# Nanobody edits at the interface with a Streptomyces carrier domain-containing protein

The target is a carrier domain-containing protein from Streptomyces.

Target sequence: MTMTTTQLEQQILDHLREQYAAPPESTPETTFEALEYDSLVVVELSLSLGKMYAVELEDAEIKEAGSAAGLAALLLAKGVTGVTG

Starting nanobody, numbered sequentially along the chain: QVQLVESGGGLVQAGGSLRLSCTASGYTSGIYIMAWYRQAPGKERELVAAISSGGVTVYADSVKGRFTISRDNTKNTVSLQMDSLKPEDTAVYYCNARHRSGGGRKLEQFWGQGTQVTVSS

This is the structural model for those sequences.
Amino acid sequence: MTMTTTQLEQQILDHLREQYAAPPESTPETTFEALEYDSLVVVELSLSLGKMYAVELEDAEIKEAGSAAGLAALLLAKGVTGVTG
Amino acid sequence: QVQLVESGGGLVQAGGSLRLSCTASGYTSGIYIMAWYRQAPGKERELVAAISSGGVTVYADSVKGRFTISRDNTKNTVSLQMDSLKPEDTAVYYCNARHRSGGGRKLEQFWGQGTQVTVSS
């Protein structure tokens, strides 16, 4: 079953809200800079999203993605179709 | 209002083990990462290990395989099991909590007072 871009964005945003304290007014376009995520959170995201979607993620890729919307695009480019784990 | 209380530091011979513990109290329902940092004399404070509320762990390369971080979310307690200790591990170890309170606007960090770990050769 293949998720839409919007469904993936929302799933990632929910992860940020639940596990990394993104405020409820956050959107998929809210930047990690606006969320005040530092390098530790970036490493945490590479590991947690890598496990969640069964892909390898580099810290640099997380930084470049910059938001939940960017992460959704990154994951789709890596062939992700849904949560695996 | 988050307060962090560390325990478990001390003096140990090289090759030995110590377990550090840190408990967060106060309004703790916004703590999303707990971590251990350390600072040796003349050096900058560095991350040792971190664990998210979801259980995702991060370790400094210098401690990987020797240290284990664990967390009890119901008690907001983080522990650091330190095995195969080396003189290079001698430092003050600080507990850290990352928090965003209700109202959600400002990310806050809280620090413990630190506990000394001394590893003799």

All structures and binding effects here are predictions from modelled interfaces, not measurements.

## CDR3 and the target's loops

In trial 1, the CDR3 edit p.Arg100Glu is expected to reduce affinity sharply. Binder Arg100 hydrogen-bonds to the backbone of target Ala21 and Leu35 and lies against Ala21 and Pro23, whereas the variant cannot be docked reliably. Glutamate is shorter and cannot donate hydrogen bonds, and its charge probably suits this acidic region poorly.

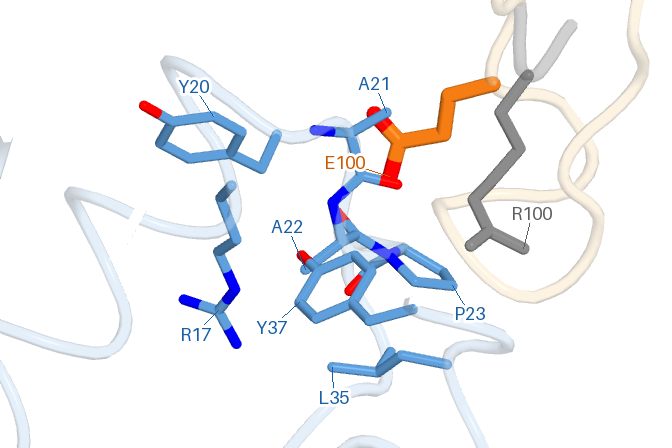
The p.Arg100Glu variant is laid onto the earlier pose, with the old side chain gray, the new one orange and target residues, including Ala21, Pro23 and Leu35, blue. Here and below, any dashes link polar atoms that lie close in one sampled model; some don't hold up in repeat predictions, and the text doesn't count them.

Trial 2, p.Arg100Thr, is predicted to destabilize the complex greatly. Again, no dependable binding mode emerges. Threonine is neutral, so charge repulsion cannot explain both results; it is probably too short to reach the target loops.

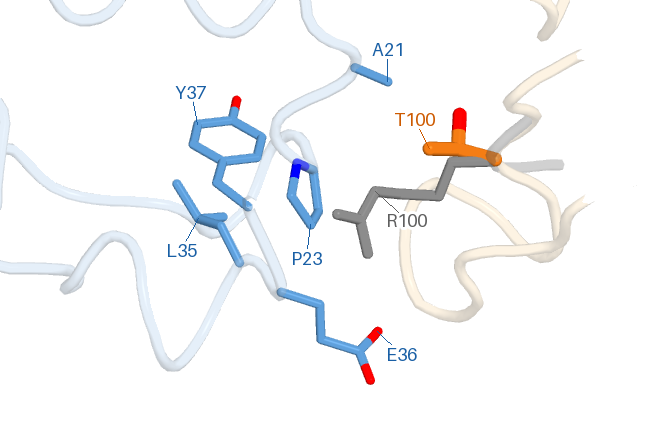
The p.Arg100Thr variant is laid onto the earlier pose near target Ala21, Pro23 and Leu35.

Trial 3, p.Arg100Tyr, is expected to reduce affinity. The ring still rests against target Ala21 and Pro23, which may limit the damage, but arginine's hydrogen bonds are gone. Binder Ile33 also parts from target Leu40 and Glu44, and binder Leu107 loses its backbone hydrogen bond to target Glu36. The starting nanobody remains the best design so far.

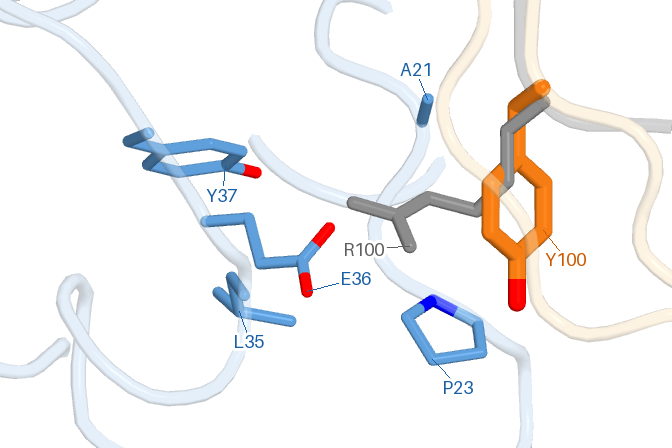
The p.Arg100Tyr edit is shown with target Ala21, Pro23 and Leu35.

## CDR contacts across the helices and loops

In trial 4, p.Ser53Leu in CDR2 is expected to enhance affinity. Serine hydrogen-bonds to target Gln19, while leucine only grazes Glu18 and Gln19, so these contacts do not explain the gain. The Leu53 variant becomes the best design so far and the base for further edits.

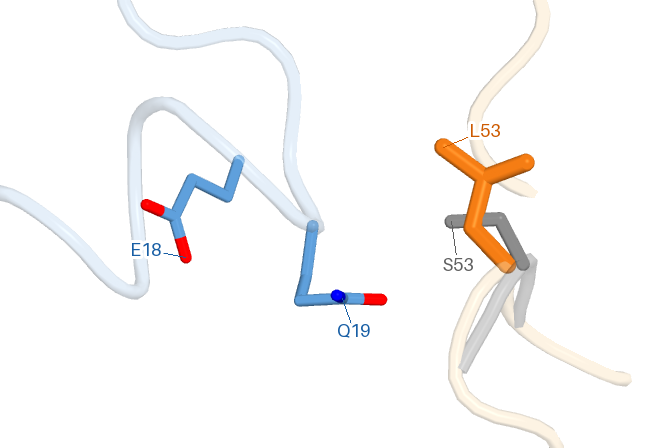
The p.Ser53Leu edit is shown with target Glu18 and Gln19.

Trial 5, p.Ile33Gly in CDR1, is predicted to destabilize the complex severely. Isoleucine sits against target Tyr20 and Leu40, and without it the nanobody's placement becomes uncertain. Glycine probably leaves a gap beside these hydrophobic side chains and may also loosen the loop.

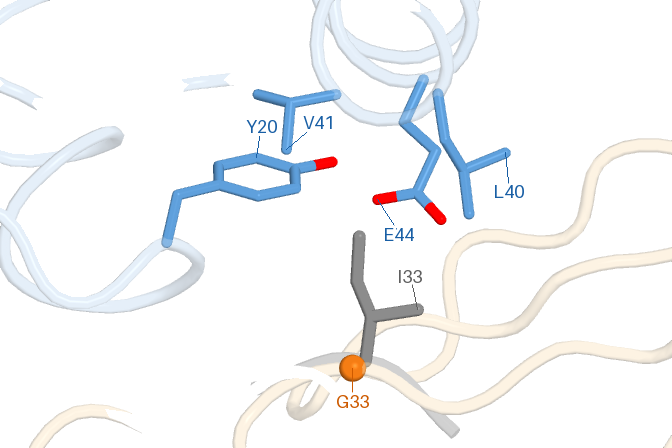
The p.Ile33Gly edit appears beside target Tyr20, Leu40 and Val41.

With p.Val58Ala in CDR2, trial 6 is expected to reduce affinity substantially. Valine covers Leu40, Val43 and Glu44 on a target helix, but alanine merely brushes Glu44 and Leu47. Binder Ser52 also loses contact with target Tyr20, as does binder Val56 with target Leu47, suggesting that valine's two methyl groups help seat this stretch of CDR2.

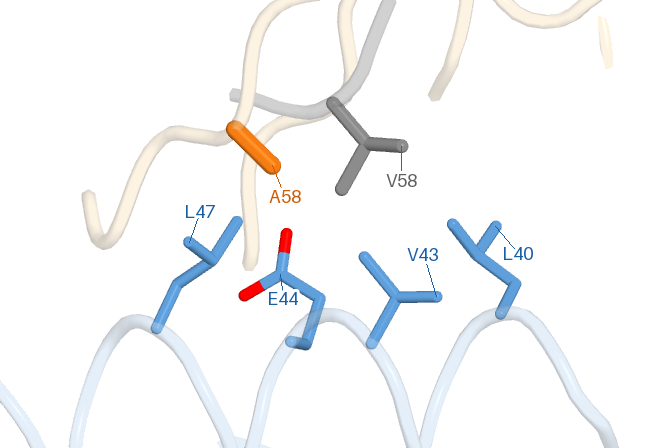
The p.Val58Ala edit is shown with target Leu40, Val43, Glu44 and Leu47.

Trial 7, p.Leu107Val in CDR3, leaves predicted affinity essentially unchanged. Both residues touch target Glu36 and hydrogen-bond to it through their backbone, an interaction that should depend little on side-chain length. Leucine is retained.

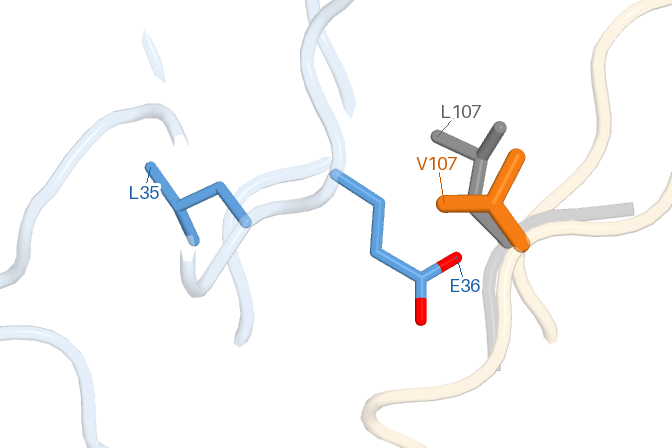
The p.Leu107Val edit appears beside target Leu35 and Glu36.

In trial 8, the CDR1 edit p.Gly30Leu is predicted to destabilize the complex. Glycine makes only marginal contact with target Ala21, and leucine finds no lasting partner. The cost may lie in loop geometry, although the contacts do not establish this.

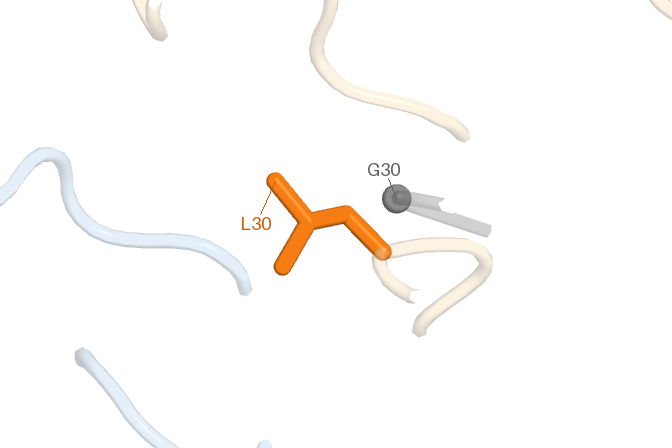
The p.Gly30Leu edit is shown with no target residue close enough to draw.

Trial 9, p.Ile33Thr, is expected to reduce affinity greatly. Isoleucine's packing against target Tyr20 and Leu40 gives way to a complex that cannot be modelled with confidence. Threonine is similarly branched but smaller and polar, so branching alone seems insufficient without hydrophobic bulk.

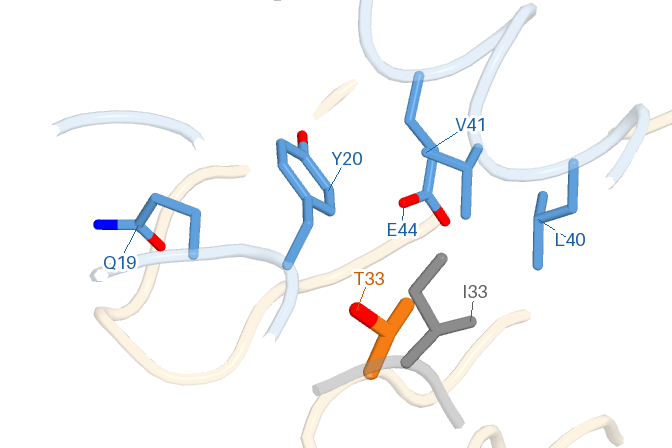
The p.Ile33Thr edit is shown with target Tyr20, Leu40 and Val41.

The CDR2 edit of trial 10, p.Gly54Arg, is predicted to destabilize the complex strongly. Arginine forms a salt bridge with target Glu18 and leans on Gln19, but glycine's backbone hydrogen bond to Gln19 disappears, along with binder Ser52's packing against target Tyr20. Glycine probably permits a close backbone approach that is worth more than the new charge pair.

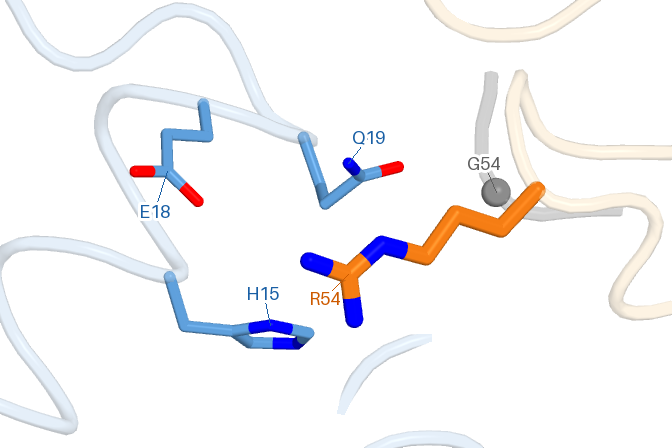
The p.Gly54Arg edit appears beside target His15, Glu18 and Gln19.

Trial 11, p.Arg100His, is expected to reduce affinity. Histidine preserves the packing against target Ala21 and Pro23 and the hydrogen bond to the Ala21 backbone, but not the bond to Leu35. Arginine's length and multiple donors appear to let it bridge the two target loops. The Leu53 variant remains the best design so far.

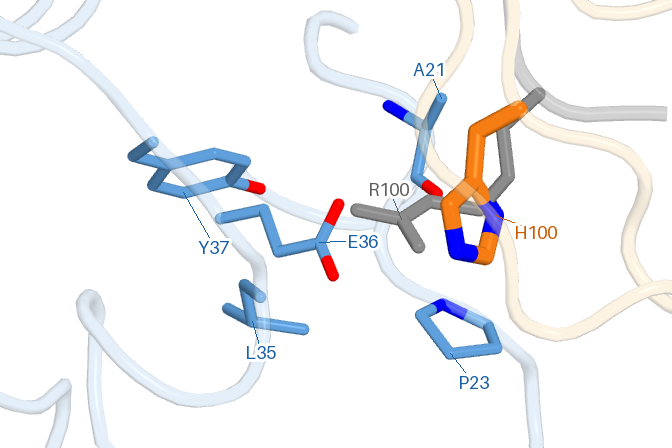
The p.Arg100His edit is shown with target Ala21, Pro23 and Leu35.

## CDR2 around target Glu44

In trial 12, p.Ser52His is predicted to destabilize the complex. In the best design so far, serine touches target Tyr20 and hydrogen-bonds to Glu44; histidine contacts both and bonds to Tyr20 instead. Binder Ile33 gains contact with target Val41, but binder Val56 leaves target Glu44. The ring may fit only by displacing its neighbours.

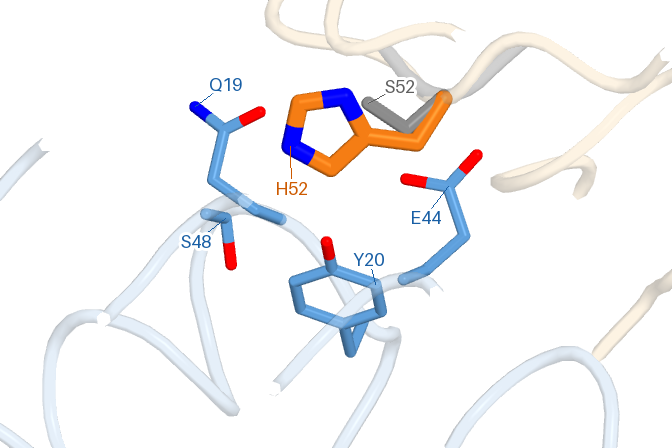
The p.Ser52His edit appears beside target Tyr20 and Glu44.

Trial 13, p.Val56Tyr, is expected to reduce affinity. Valine nestles against Glu44, Leu47 and Ser48 on the target helix. Of these, tyrosine keeps only Ser48 and reaches toward target His15 and Gln19, suggesting that a compact side chain fits the helical surface better.

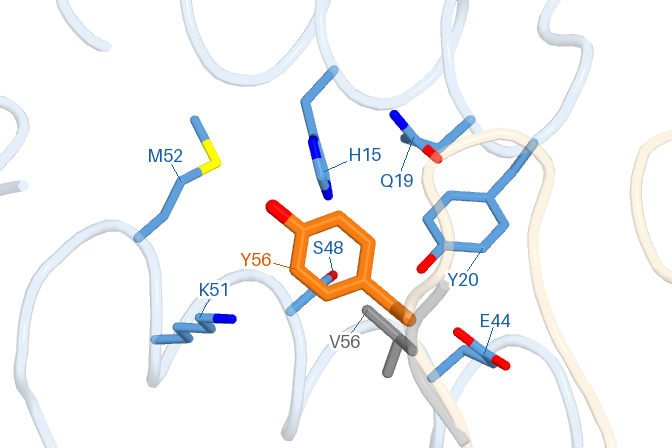
The p.Val56Tyr edit is shown with target His15, Gln19, Glu44 and Ser48.

For trial 14, p.Ser52Leu is predicted to destabilize the complex severely. Where serine fits against target Tyr20 and Glu44, leucine yields no trustworthy arrangement. It probably crowds the site and, unlike histidine, offers no side-chain hydrogen bond in return.

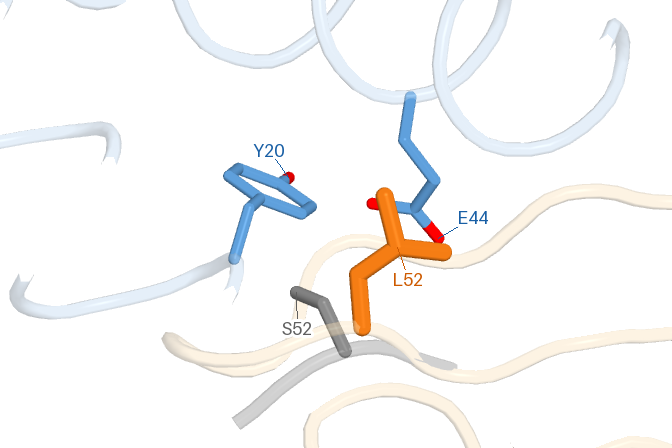
The p.Ser52Leu variant is laid onto the earlier pose near target Tyr20 and Glu44.

Trial 15, p.Ser52Ala, is expected to leave affinity about the same. Alanine stays against target Tyr20 while giving up the hydrogen bond to Glu44, so small size seems to matter more here than the hydroxyl group. Serine is kept.

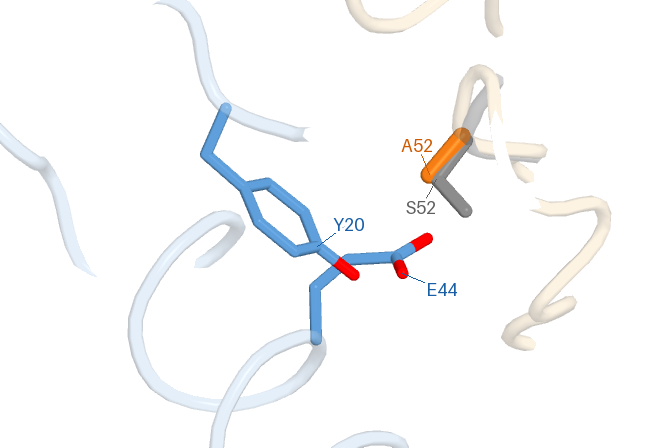
The p.Ser52Ala edit is shown with target Tyr20 and Glu44.

## CDR1 and CDR2 around target Tyr20

In trial 16, the CDR1 edit p.Tyr32Met is predicted to stabilize the complex. Methionine keeps tyrosine's contacts with target Tyr20 and Ala21 and adds Tyr37 and Val41. Binder Ile33 also gains target Val41, although binder Arg100 no longer packs against target Ala21. A flexible, nonpolar chain probably enters this hydrophobic patch more easily than a rigid ring. This variant, carrying Met32 and Leu53, becomes the best design so far.

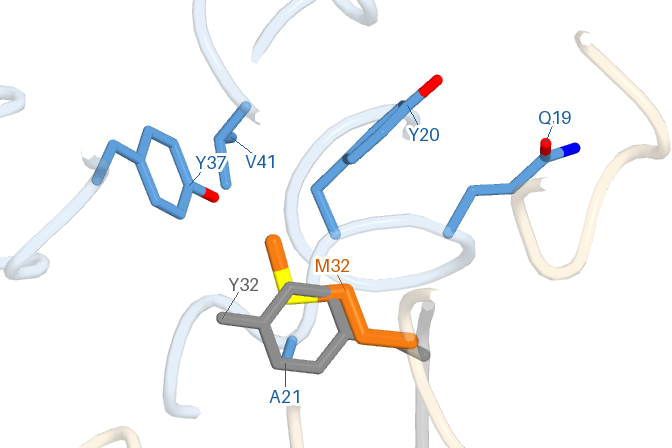
The p.Tyr32Met edit appears beside target Tyr20, Ala21, Tyr37 and Val41.

Trial 17, p.Ser52Gly, has little effect on predicted stability and is not carried forward. Glycine hydrogen-bonds to target Glu44 through its backbone but lacks serine's contact with Tyr20, and binder Val58 loses contact with target Leu40. The result again suggests that this position mainly needs a small residue.

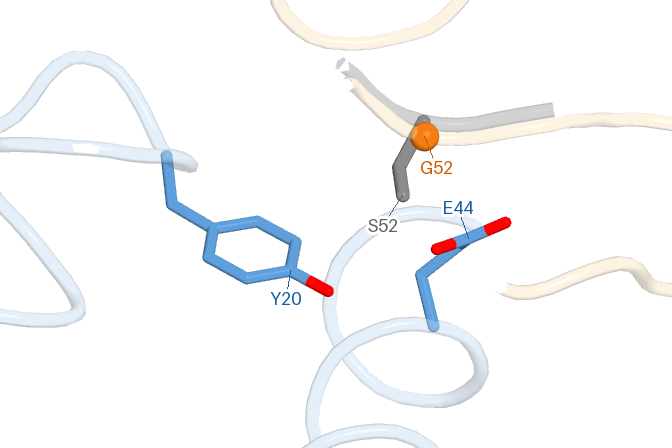
The p.Ser52Gly edit is shown with target Tyr20 and Glu44.

Trial 18, p.Ile33Phe, is expected to reduce affinity sharply. Isoleucine now lies against target Val41 and Glu44, and phenylalanine adds Tyr20 and Leu40. Binder Arg100 regains its packing against target Ala21 but loses a salt bridge to Glu36 present in the best design so far. Binder Ser52 also loses its contacts with target Tyr20 and Glu44. Although the ring touches more of the target, it may wedge the surrounding interface apart.

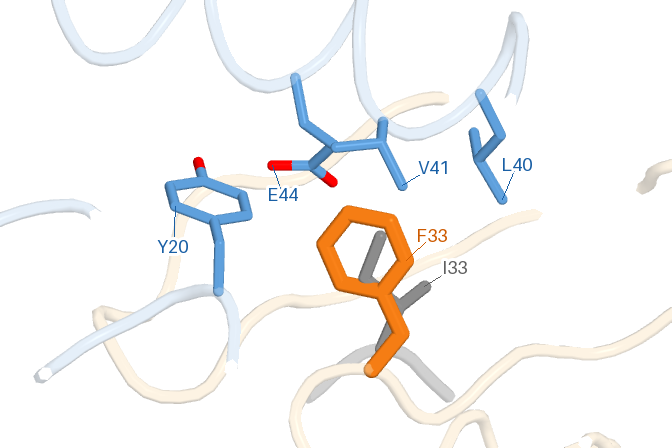
The p.Ile33Phe edit appears beside target Tyr20, Leu40, Val41 and Glu44.

In trial 19, p.Met32Leu is predicted to leave stability roughly unchanged. Leucine keeps target Tyr20, Ala21 and Val41 but misses Tyr37. Binder Ile33 gains target Leu40, while binder Arg100 loses its salt bridge to target Glu36. Either aliphatic side chain appears to suit the patch, and methionine is retained.

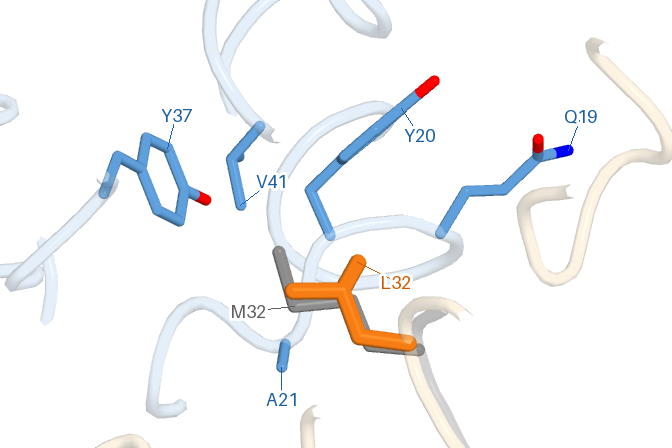
The p.Met32Leu edit is shown with target Tyr20, Ala21, Tyr37 and Val41.

## The whole interface

The best design overall combines p.Tyr32Met and p.Ser53Leu. Together they are expected to enhance affinity greatly over the starting nanobody, and the interface is modelled with confidence.

Final sequence: QVQLVESGGGLVQAGGSLRLSCTASGYTSGIMIMAWYRQAPGKERELVAAISLGGVTVYADSVKGRFTISRDNTKNTVSLQMDSLKPEDTAVYYCNARHRSGGGRKLEQFWGQGTQVTVSS

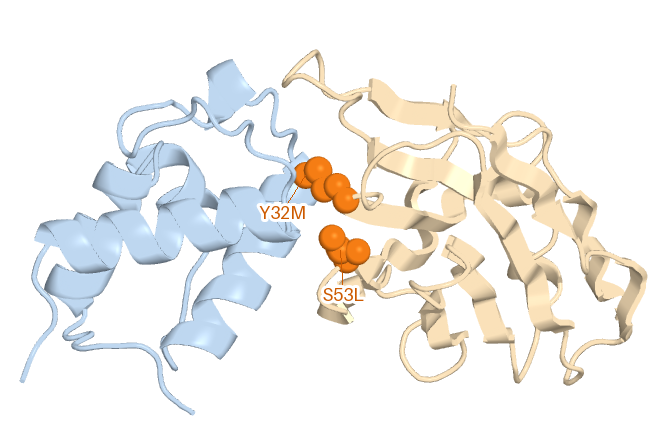
The final complex is shown with the target pale blue, the binder pale orange and the side chains from p.Tyr32Met and p.Ser53Leu as orange spheres.

The predictions favor a binder that covers the target's hydrophobic surface with moderately sized aliphatic side chains. In CDR1, this means methionine or leucine at position 32, against target Tyr20, Ala21 and Val41, with isoleucine at 33. In CDR2, valines at 56 and 58 follow the target helix from Leu40 to Ser48. Position 52 is best kept small, glycine at 54 preserves a backbone bond to target Gln19, and leucine is preferred to serine at 53 for reasons that remain unclear.

In CDR3, the predictions favor arginine at 100 to bridge the backbone of target Ala21 and Leu35, while position 107 accepts leucine or valine. Binder Leu47, Ala50 and Arg98 all contact target Leu40, and Arg98 pairs with target Asp38, but their importance is untested. The changes to avoid are replacing binder Arg100, shrinking 33 or 58, and adding bulk at 30, 33, 52, 54 or 56, even when the larger residue makes new contacts.